# Fitting a nanobody to a bacterial aldolase

The surface this nanobody covered was a patch of strands edged by loops, with hydrophobic side chains in its middle and polar and acidic ones to the side. It belonged to ketohydroxyglutarate aldolase from Chryseobacterium, possibly just one domain of it.

Target: MKSNIVLTINEMSIHKLDTIVDKLEELGMSVDNVFEFGVIIGTMESNDVGELKTIKEVDSFTVDAQISLPPSDENVQ

Starting nanobody: EVQLVESGGGLVQTGDSLRLSCAASGSTYIPLVMAWFRQAPGKQRELVARVNLDGTALYADFAKVRFTISRDTAKQTVYLQMSSLRPEDTAVYYCAVIAGLQLYWGQGTQVTVSS

The predicted pose of the binder on its target:
């Protein structure tokens, strides 16, 4: 089973995105997009997503990153 | 289809403040990362700040003291509060959003700071 991942890279590591992508691929991520402001989008086996915790350059990550909004036009907000 | 509507730009004097807003609409997915970029004439586009869903922010060095990014998750809106503006802050400011595994860009809003 594959999971979609969106992850962010901390400030100290943004200049090293190529190196970070190599690490992610070695952990089993198929990297789909790398964005200049430190956002990486990819997929990996759901059982392997815990390996992302081992990368100190990663600021945060979201697993199954297509999180639906409720119908917003029905809210007062 | 995600639409980003930027507002708050304009012509101001050195030392003034401005607040930029960008509302994301038309998305079926929660914006995970919202960001501001700027591009001055003849320069490369550069990150100003980004903010994650949990409120964690990252700032470019030039922005750390004078600018504040924030978001209103209920309104899918990101803000940039700019203080103590200088002529070198003159640029087109762009909103950017990560939602649904994609990056979306706004059309930009002009900020011009006169001396």
């Amino acid at each position: 089973m594959k999971s979609n991942i969106v992850l962010t890279i901390n400030e100290m590591s943004i200049h090293k995105l190529d190196t970070i992508v190599d690490k992610l691929e070695e952990l089993g991520m198929s990297v789909d997009n790398v964005f200049e402001f430190g956002v990486i989008i990819g997929t990996m086996e759901s059982n392997d997503v815990g390996e992302l915790k081992t990368i100190k350059e990663v600021d945060s990550f979201t697993v199954d990153a297509q999180i639906s909004l409720p119908p917003s036009d029905e809210n007062v907000q | 289809e995600v639409q980003l509507v930027e507002s708050g730009g304009g012509l101001v004097q050195t030392g003034d403040s401005l607040r930029l807003s960008c509302a994301a609409s038309g998305s079926t997915y929660i914006p995970l990362v919202m960001a501001w970029f700027r591009q001055a004439p003849g320069k490369q586009r550069e990150l100003v700040a980004r903010v994650n869903l949990d409120g964690t922010a990252l700032y470019a060095d030039f922005a750390k003291v004078r600018f504040t990014i924030s978001r209103d998750t209920a309104k899918q809106t990101v803000y940039l509060q700019m203080s103590s503006l200088r002529p070198e802050d003159t640029a087109v400011y762009y909103c950017a959003v990560i939602a649904g595994l994609q990056l979306y860009w706004g059309q930009g809003t002009q900020v011009t700071v006169s001396s």

All three binding loops (CDR1, CDR2 and CDR3) met the target, as did part of the framework. Residues are numbered sequentially along each chain, not by an antibody scheme. Each variant was built from and compared with the best design so far, the parent. Every structure and outcome here was computed, not measured in a laboratory.

## 1. N52F

In CDR2, Asn52 lay against the target's Thr8 and hydrogen-bonded to both it and Ser60. In silico, N52F lowered affinity sharply.

Phenylalanine touched the target's Thr8, Ser60 and Phe61, but both hydrogen bonds vanished, along with some packing elsewhere. A bulky nonpolar ring probably suited these two hydroxyl groups poorly.

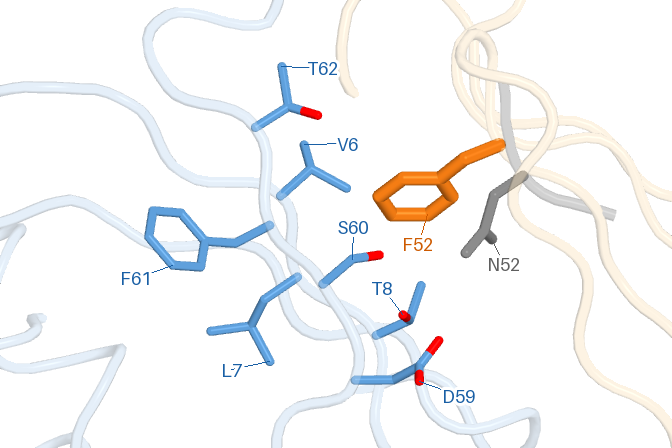
N52F, with the old side chain gray, the new one orange, and target residues including Thr8, Ser60 and Phe61 blue. Here and below, any dashes link polar atoms that lie close in one sampled model; the text follows the consensus of the predictions, so the two can differ.

## 2. S27A and L32I

In CDR1, Ser27 grazed the target's Leu69, while Leu32 rested on its Val6, Thr62 and Ala65. The two substitutions enhanced predicted affinity, and this variant became the parent.

Both positions kept their partners, and the binder's Asp54 gained a hydrogen bond to the target's Ser60. Isoleucine's branching may have fitted better, but neither mutation was tested alone.

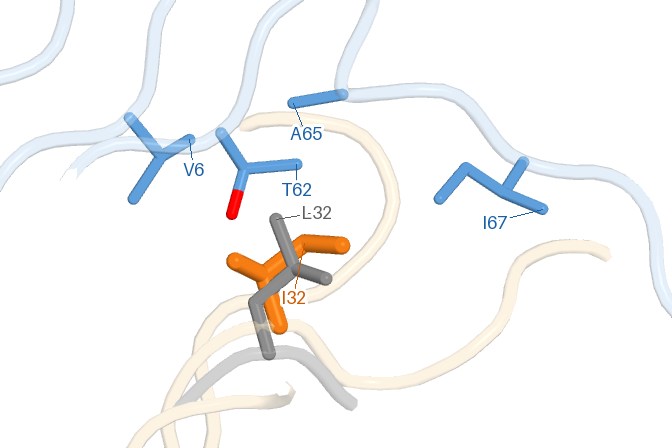
L32I beside the target's Val6, Thr62 and Ala65.

## 3. Y29T and R50I

Tyr29 in CDR1 leaned on the target's Gln66 and Ile67. Arg50 in CDR2 touched the target's Thr8 and Phe37, hydrogen-bonded to Thr8 and the Ile9 backbone, and formed a salt bridge with Asp59. With both changed, the computed outcome was a steep decline.

The complex could not be modelled reliably. Losing arginine's charge and hydrogen bonds was one plausible cause.

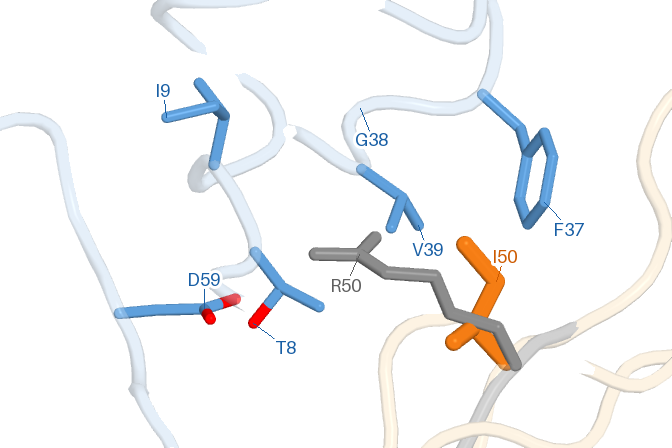
R50I overlaid on the parent's pose, near the target's Thr8, Ile9, Phe37 and Asp59.

## 4. A99V

Ala99 in CDR3 had no consistent contact with the target. A99V rendered the binder more potent in the prediction and was carried forward.

Valine found no lasting partner either, so contacts did not explain the gain. Its branched side chain may have steadied the loop.

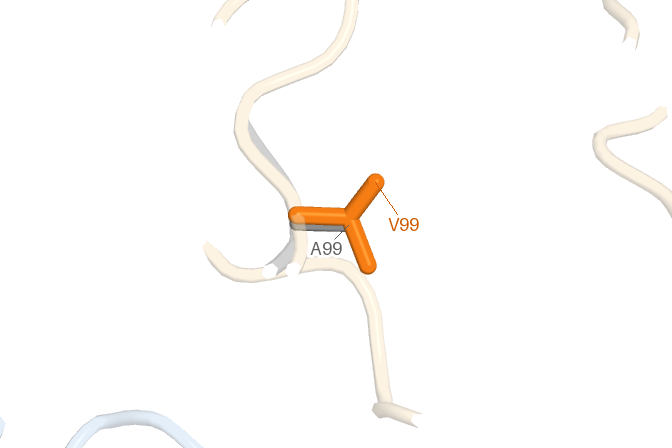
A99V, with no target residue near enough to draw.

## 5. Y29R and A35E

The binder's Tyr29 lay against the target's Gln66 and Ile67, and its Ala35 against the target's Phe37. There was reason to expect much weaker binding from this pair.

No dependable pose emerged. Burying glutamate's charge beside an aromatic ring could have been costly, as could losing the tyrosine.

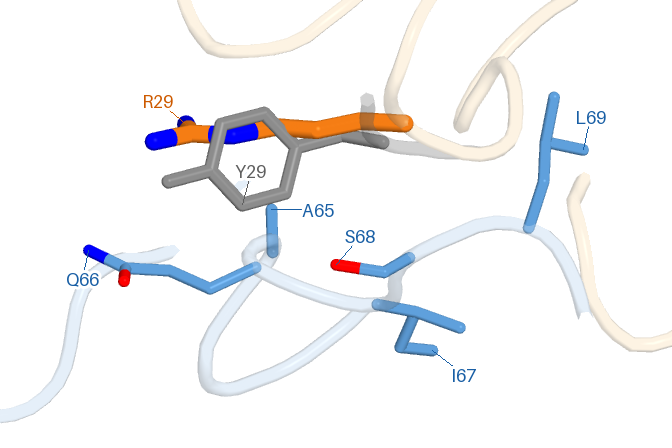
Y29R near the target's Gln66, Ile67 and Ser68.

## 6. Y29Q and I32V

Within CDR1, Tyr29 touched the target's Gln66 and Ile67, and Ile32 its Val6, Thr62 and Ala65. Basically, these mutations pushed predicted binding far downward.

Valine kept the same neighbours, but glutamine reached only Gln66, and contacts disappeared in both other loops. The smaller side chains may have seated the binder less snugly.

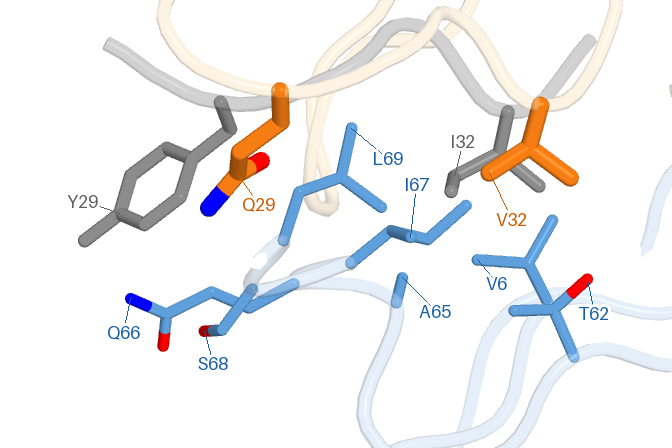
Y29Q and I32V with the target's Val6, Thr62, Ala65 and Gln66.

## 7. Y29D and L101I

The binder's Tyr29 covered the target's Gln66 and Ile67, while Leu101 in CDR3 spanned the target's Asn4, Ile41 and Gln66. In silico, replacing both greatly lowered affinity.

Aspartate only brushed the target's Gln66 and Ser68, and isoleucine retained just Ile41. CDR1 also lost its backbone hydrogen bonds to the target's Ile67 and Leu69. Either mutation could have loosened the hold on that loop.

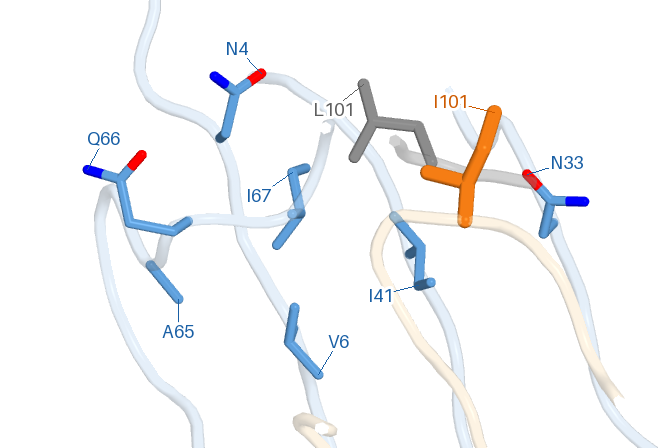
L101I among the target's Asn4, Ile41 and Gln66.

## 8. Y29G

This mutation removed the binder's Tyr29 side chain from the target's Gln66 and Ile67. The substitution severely reduced modelled affinity.

Glycine made no persistent contact, and the same backbone hydrogen bonds disappeared. The ring probably helped align CDR1 with the target's loop, a job flexible glycine would do poorly.

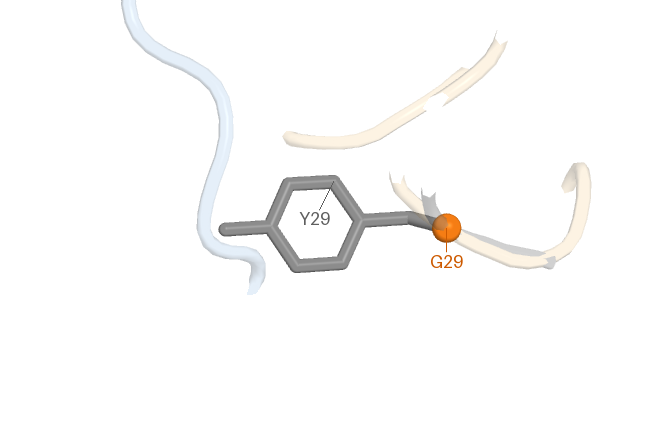
Y29G, with the parent overlaid on the new pose and no target residue close enough to draw.

## 9. I32V and L103A

The binder's Ile32 sat on the target's Val6, Thr62 and Ala65, and Leu103 in CDR3 on the target's Phe35 and Phe37. Both were shortened, and the predicted outcome was a large decline.

Valine again kept its partners, while alanine reached only Phe35. Poorer coverage of the aromatic pair was a likely cost, though I32V may have contributed.

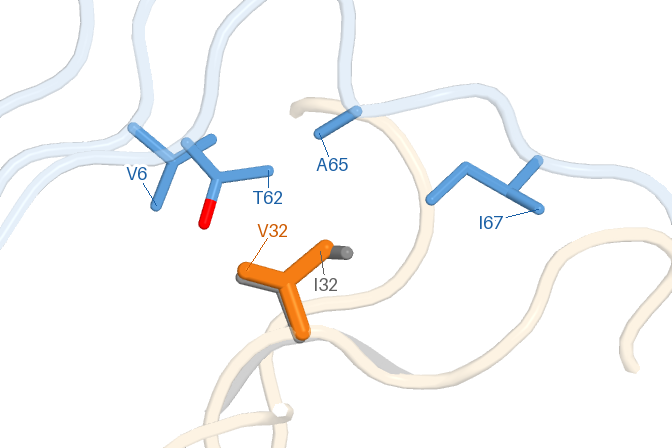
I32V beside the target's Val6, Thr62 and Ala65.

## 10. A35L and R50F

The binder's Ala35 and Arg50 both touched the target's Phe37. The arginine also met the target's Thr8, paired with Asp59 and hydrogen-bonded to the Ile9 and Phe37 backbones. The mutations rendered the modelled binder far less potent.

Leucine still touched the target's Phe37, but the new phenylalanine kept only the packing against Thr8. Lost polar bonds and added bulk were both plausible causes.

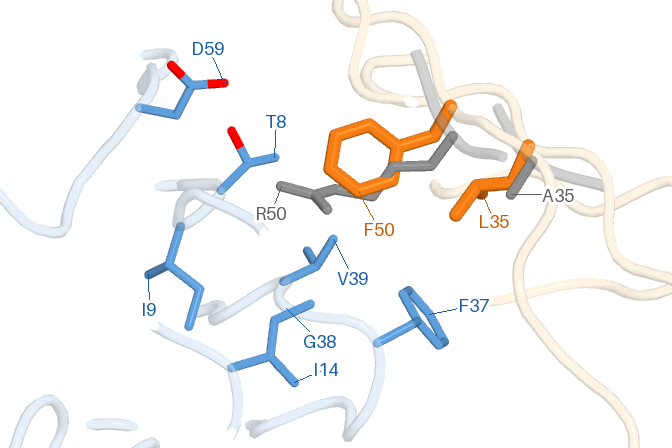
A35L and R50F near the target's Thr8, Phe37 and Asp59.

## 11. L101I

Here the binder's Leu101, which bridged the target's Asn4, Ile41 and Gln66, changed alone. The calculations gave reason to expect much weaker binding.

Isoleucine touched only Ile41. It matches leucine in size but branches closer to the backbone, so this site apparently depended on shape as well as hydrophobicity.

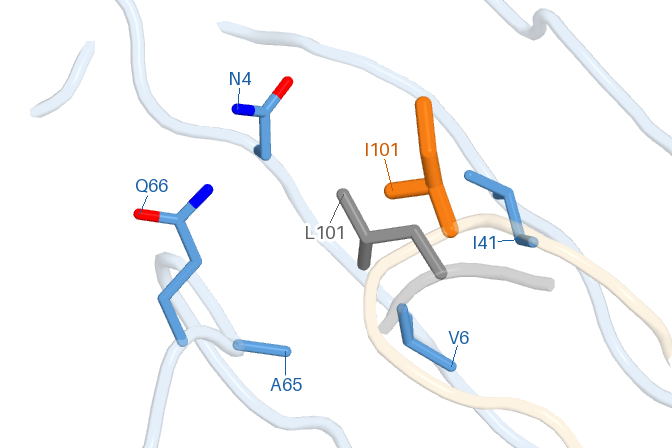
L101I with the target's Asn4, Val6, Ile41 and Gln66.

## 12. Y29L and D54H

The binder's Tyr29 rested on the target's Gln66 and Ile67, and Asp54 in CDR2 hydrogen-bonded to the target's Ser60. This pair pushed computed binding steeply downward.

Leucine settled against the target's Ser68 instead, histidine merely skimmed Ser60, and the binder's Arg50 lost its salt bridge. Disturbance in either loop could have been responsible.

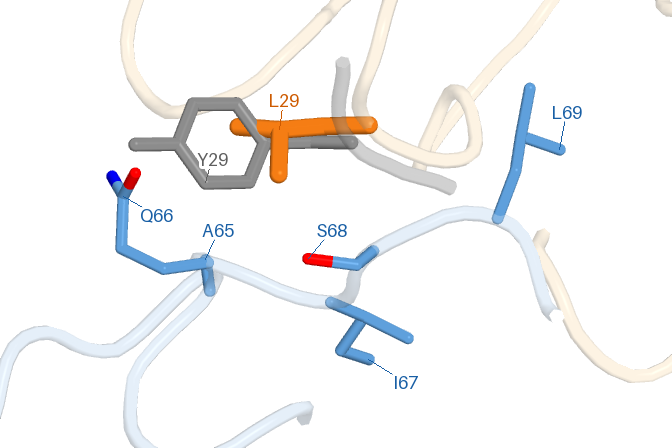
Y29L beside the target's Gln66, Ile67 and Ser68.

## 13. Y29W and R50K

The binder's Tyr29 met the target's Gln66 and Ile67, while its Arg50 engaged the target's Thr8, Ile9, Phe37 and Asp59. In silico, these swaps lowered affinity drastically.

The binder could not be placed with confidence, despite retaining a ring and a positive charge. Tryptophan may have been too large, or lysine unable to reproduce arginine's spread of hydrogen bonds.

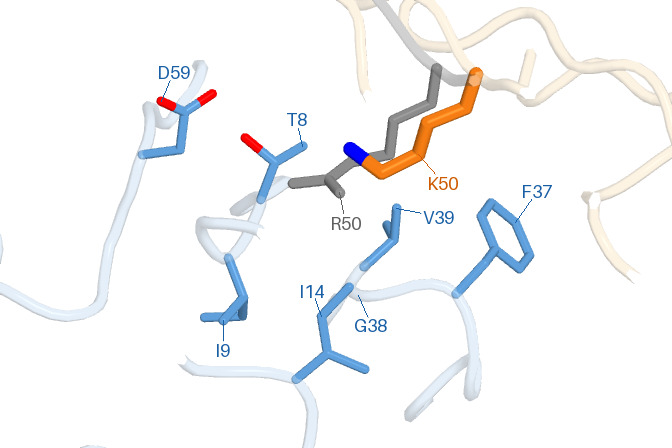
R50K near the target's Thr8, Ile9, Phe37 and Asp59.

## 14. A27S and T56G

Ala27 in CDR1 grazed the target's Leu69, and Thr56 in CDR2 lay against the target's Asp59. The substitutions were roughly neutral for predicted affinity, and the parent stayed.

Serine still grazed Leu69, while glycine lost contact. The binder's Asp54 lost its hydrogen bond, and its Ile32 reached the target's Ile67. Both mutated positions seemed tolerant, although opposing effects could have cancelled.

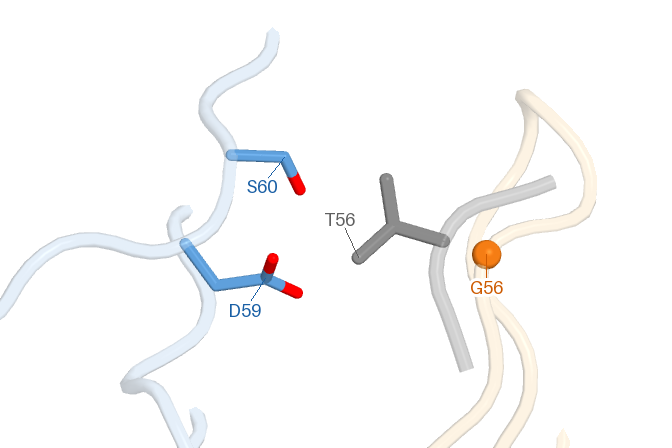
T56G beside the target's Asp59 and Ser60.

## 15. A57T and G100D

Ala57 in CDR2 had no regular target partner, and Gly100 in CDR3 only brushed the target's Gln66. Both were changed, and the predicted outcome was an improvement, making this the new parent.

Aspartate formed a hydrogen bond with Gln66, whose amide is a natural partner for a carboxylate, while threonine made no sustained contact. That bond offered a plausible explanation, but the mutations were never separated.

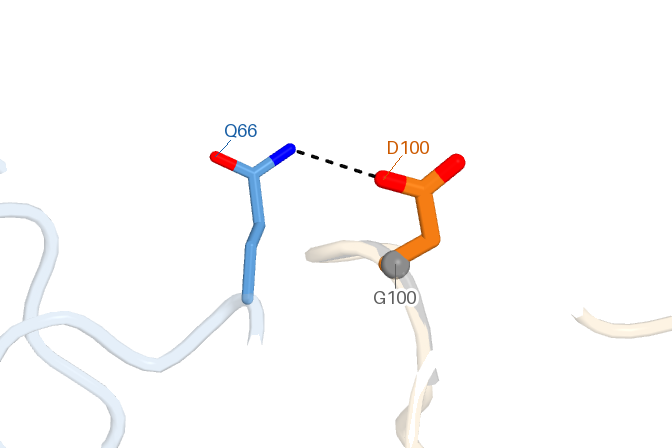
G100D next to the target's Gln66.

## 16. L58D

Leu58 in CDR2 rested against the target's Glu11. L58D rendered the binder far less potent in the model.

Aspartate still touched Glu11 and hydrogen-bonded to its backbone, but sat near the target's Asp59. The binder shifted, and CDR1 lost its backbone hydrogen bonds. Repulsion between like charges probably outweighed the new contacts.

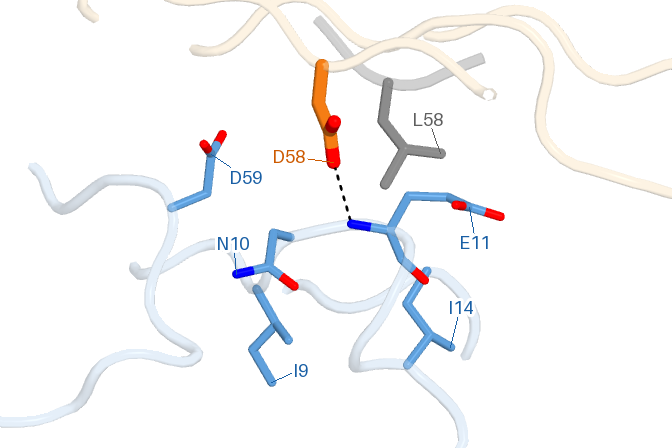
L58D near the target's Glu11, Ile14 and Asp59.

## 17. L101I and L103K

In CDR3, Leu101 touched the target's Asn4, Ile41 and Gln66, and Leu103 its Phe35 and Phe37. Expected binding was much weaker with these mutations.

Isoleucine again kept only Ile41, while lysine still lay against both rings. L101I had been damaging alone, so the effect of lysine's charge remained unclear.

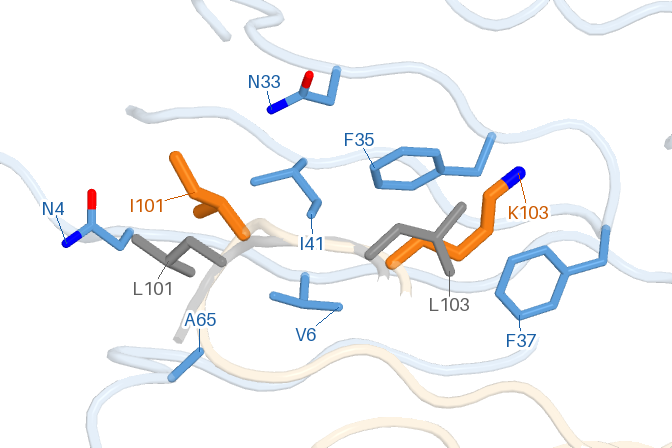
L101I and L103K with the target's Asn4, Phe35, Phe37 and Ile41.

## What the target favored

Variant 15 was the best overall, with predicted binding far better than at the start. It carried S27A, L32I, A57T, A99V and G100D.

Final nanobody: EVQLVESGGGLVQTGDSLRLSCAASGATYIPIVMAWFRQAPGKQRELVARVNLDGTTLYADFAKVRFTISRDTAKQTVYLQMSSLRPEDTAVYYCAVIVDLQLYWGQGTQVTVSS

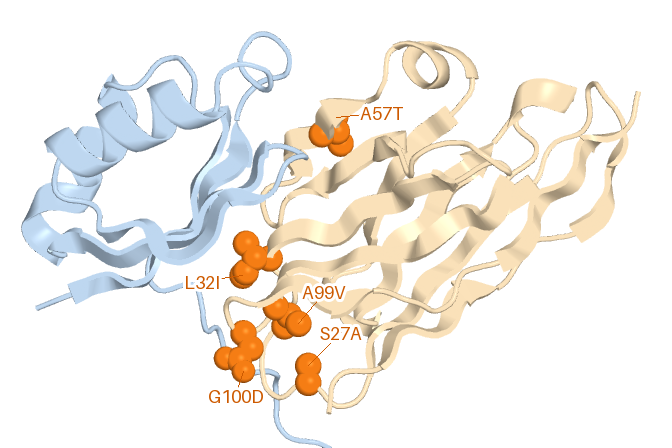
The final complex, with the target pale blue, the binder pale orange and the changed side chains as orange spheres.

The predictions favored hydrophobic cover for the middle of the site. The binder's Ala35, Phe37, Leu47, Ile98 and Leu103 surrounded the target's Phe37, its Ile32 covered the target's Val6, and its Leu101 reached from the target's Ile41 to Gln66. Valine was preferred to alanine at binder position 99.

Around that core, they favored matched polar partners: the binder's Arg50 for the target's Asp59 and nearby backbone, Asn52 for the target's Thr8 and Ser60, and possibly Asp100 for the target's Gln66. In CDR1, Tyr29 appeared to support backbone pairing with the target's loop. Every variant replacing it fared far worse, though only glycine was tested alone.

The clearest things to avoid in the binder, by these predictions, were glycine at 29, a bulky nonpolar ring at 52, negative charge at 58, and even the modest swap of leucine for isoleucine at 101.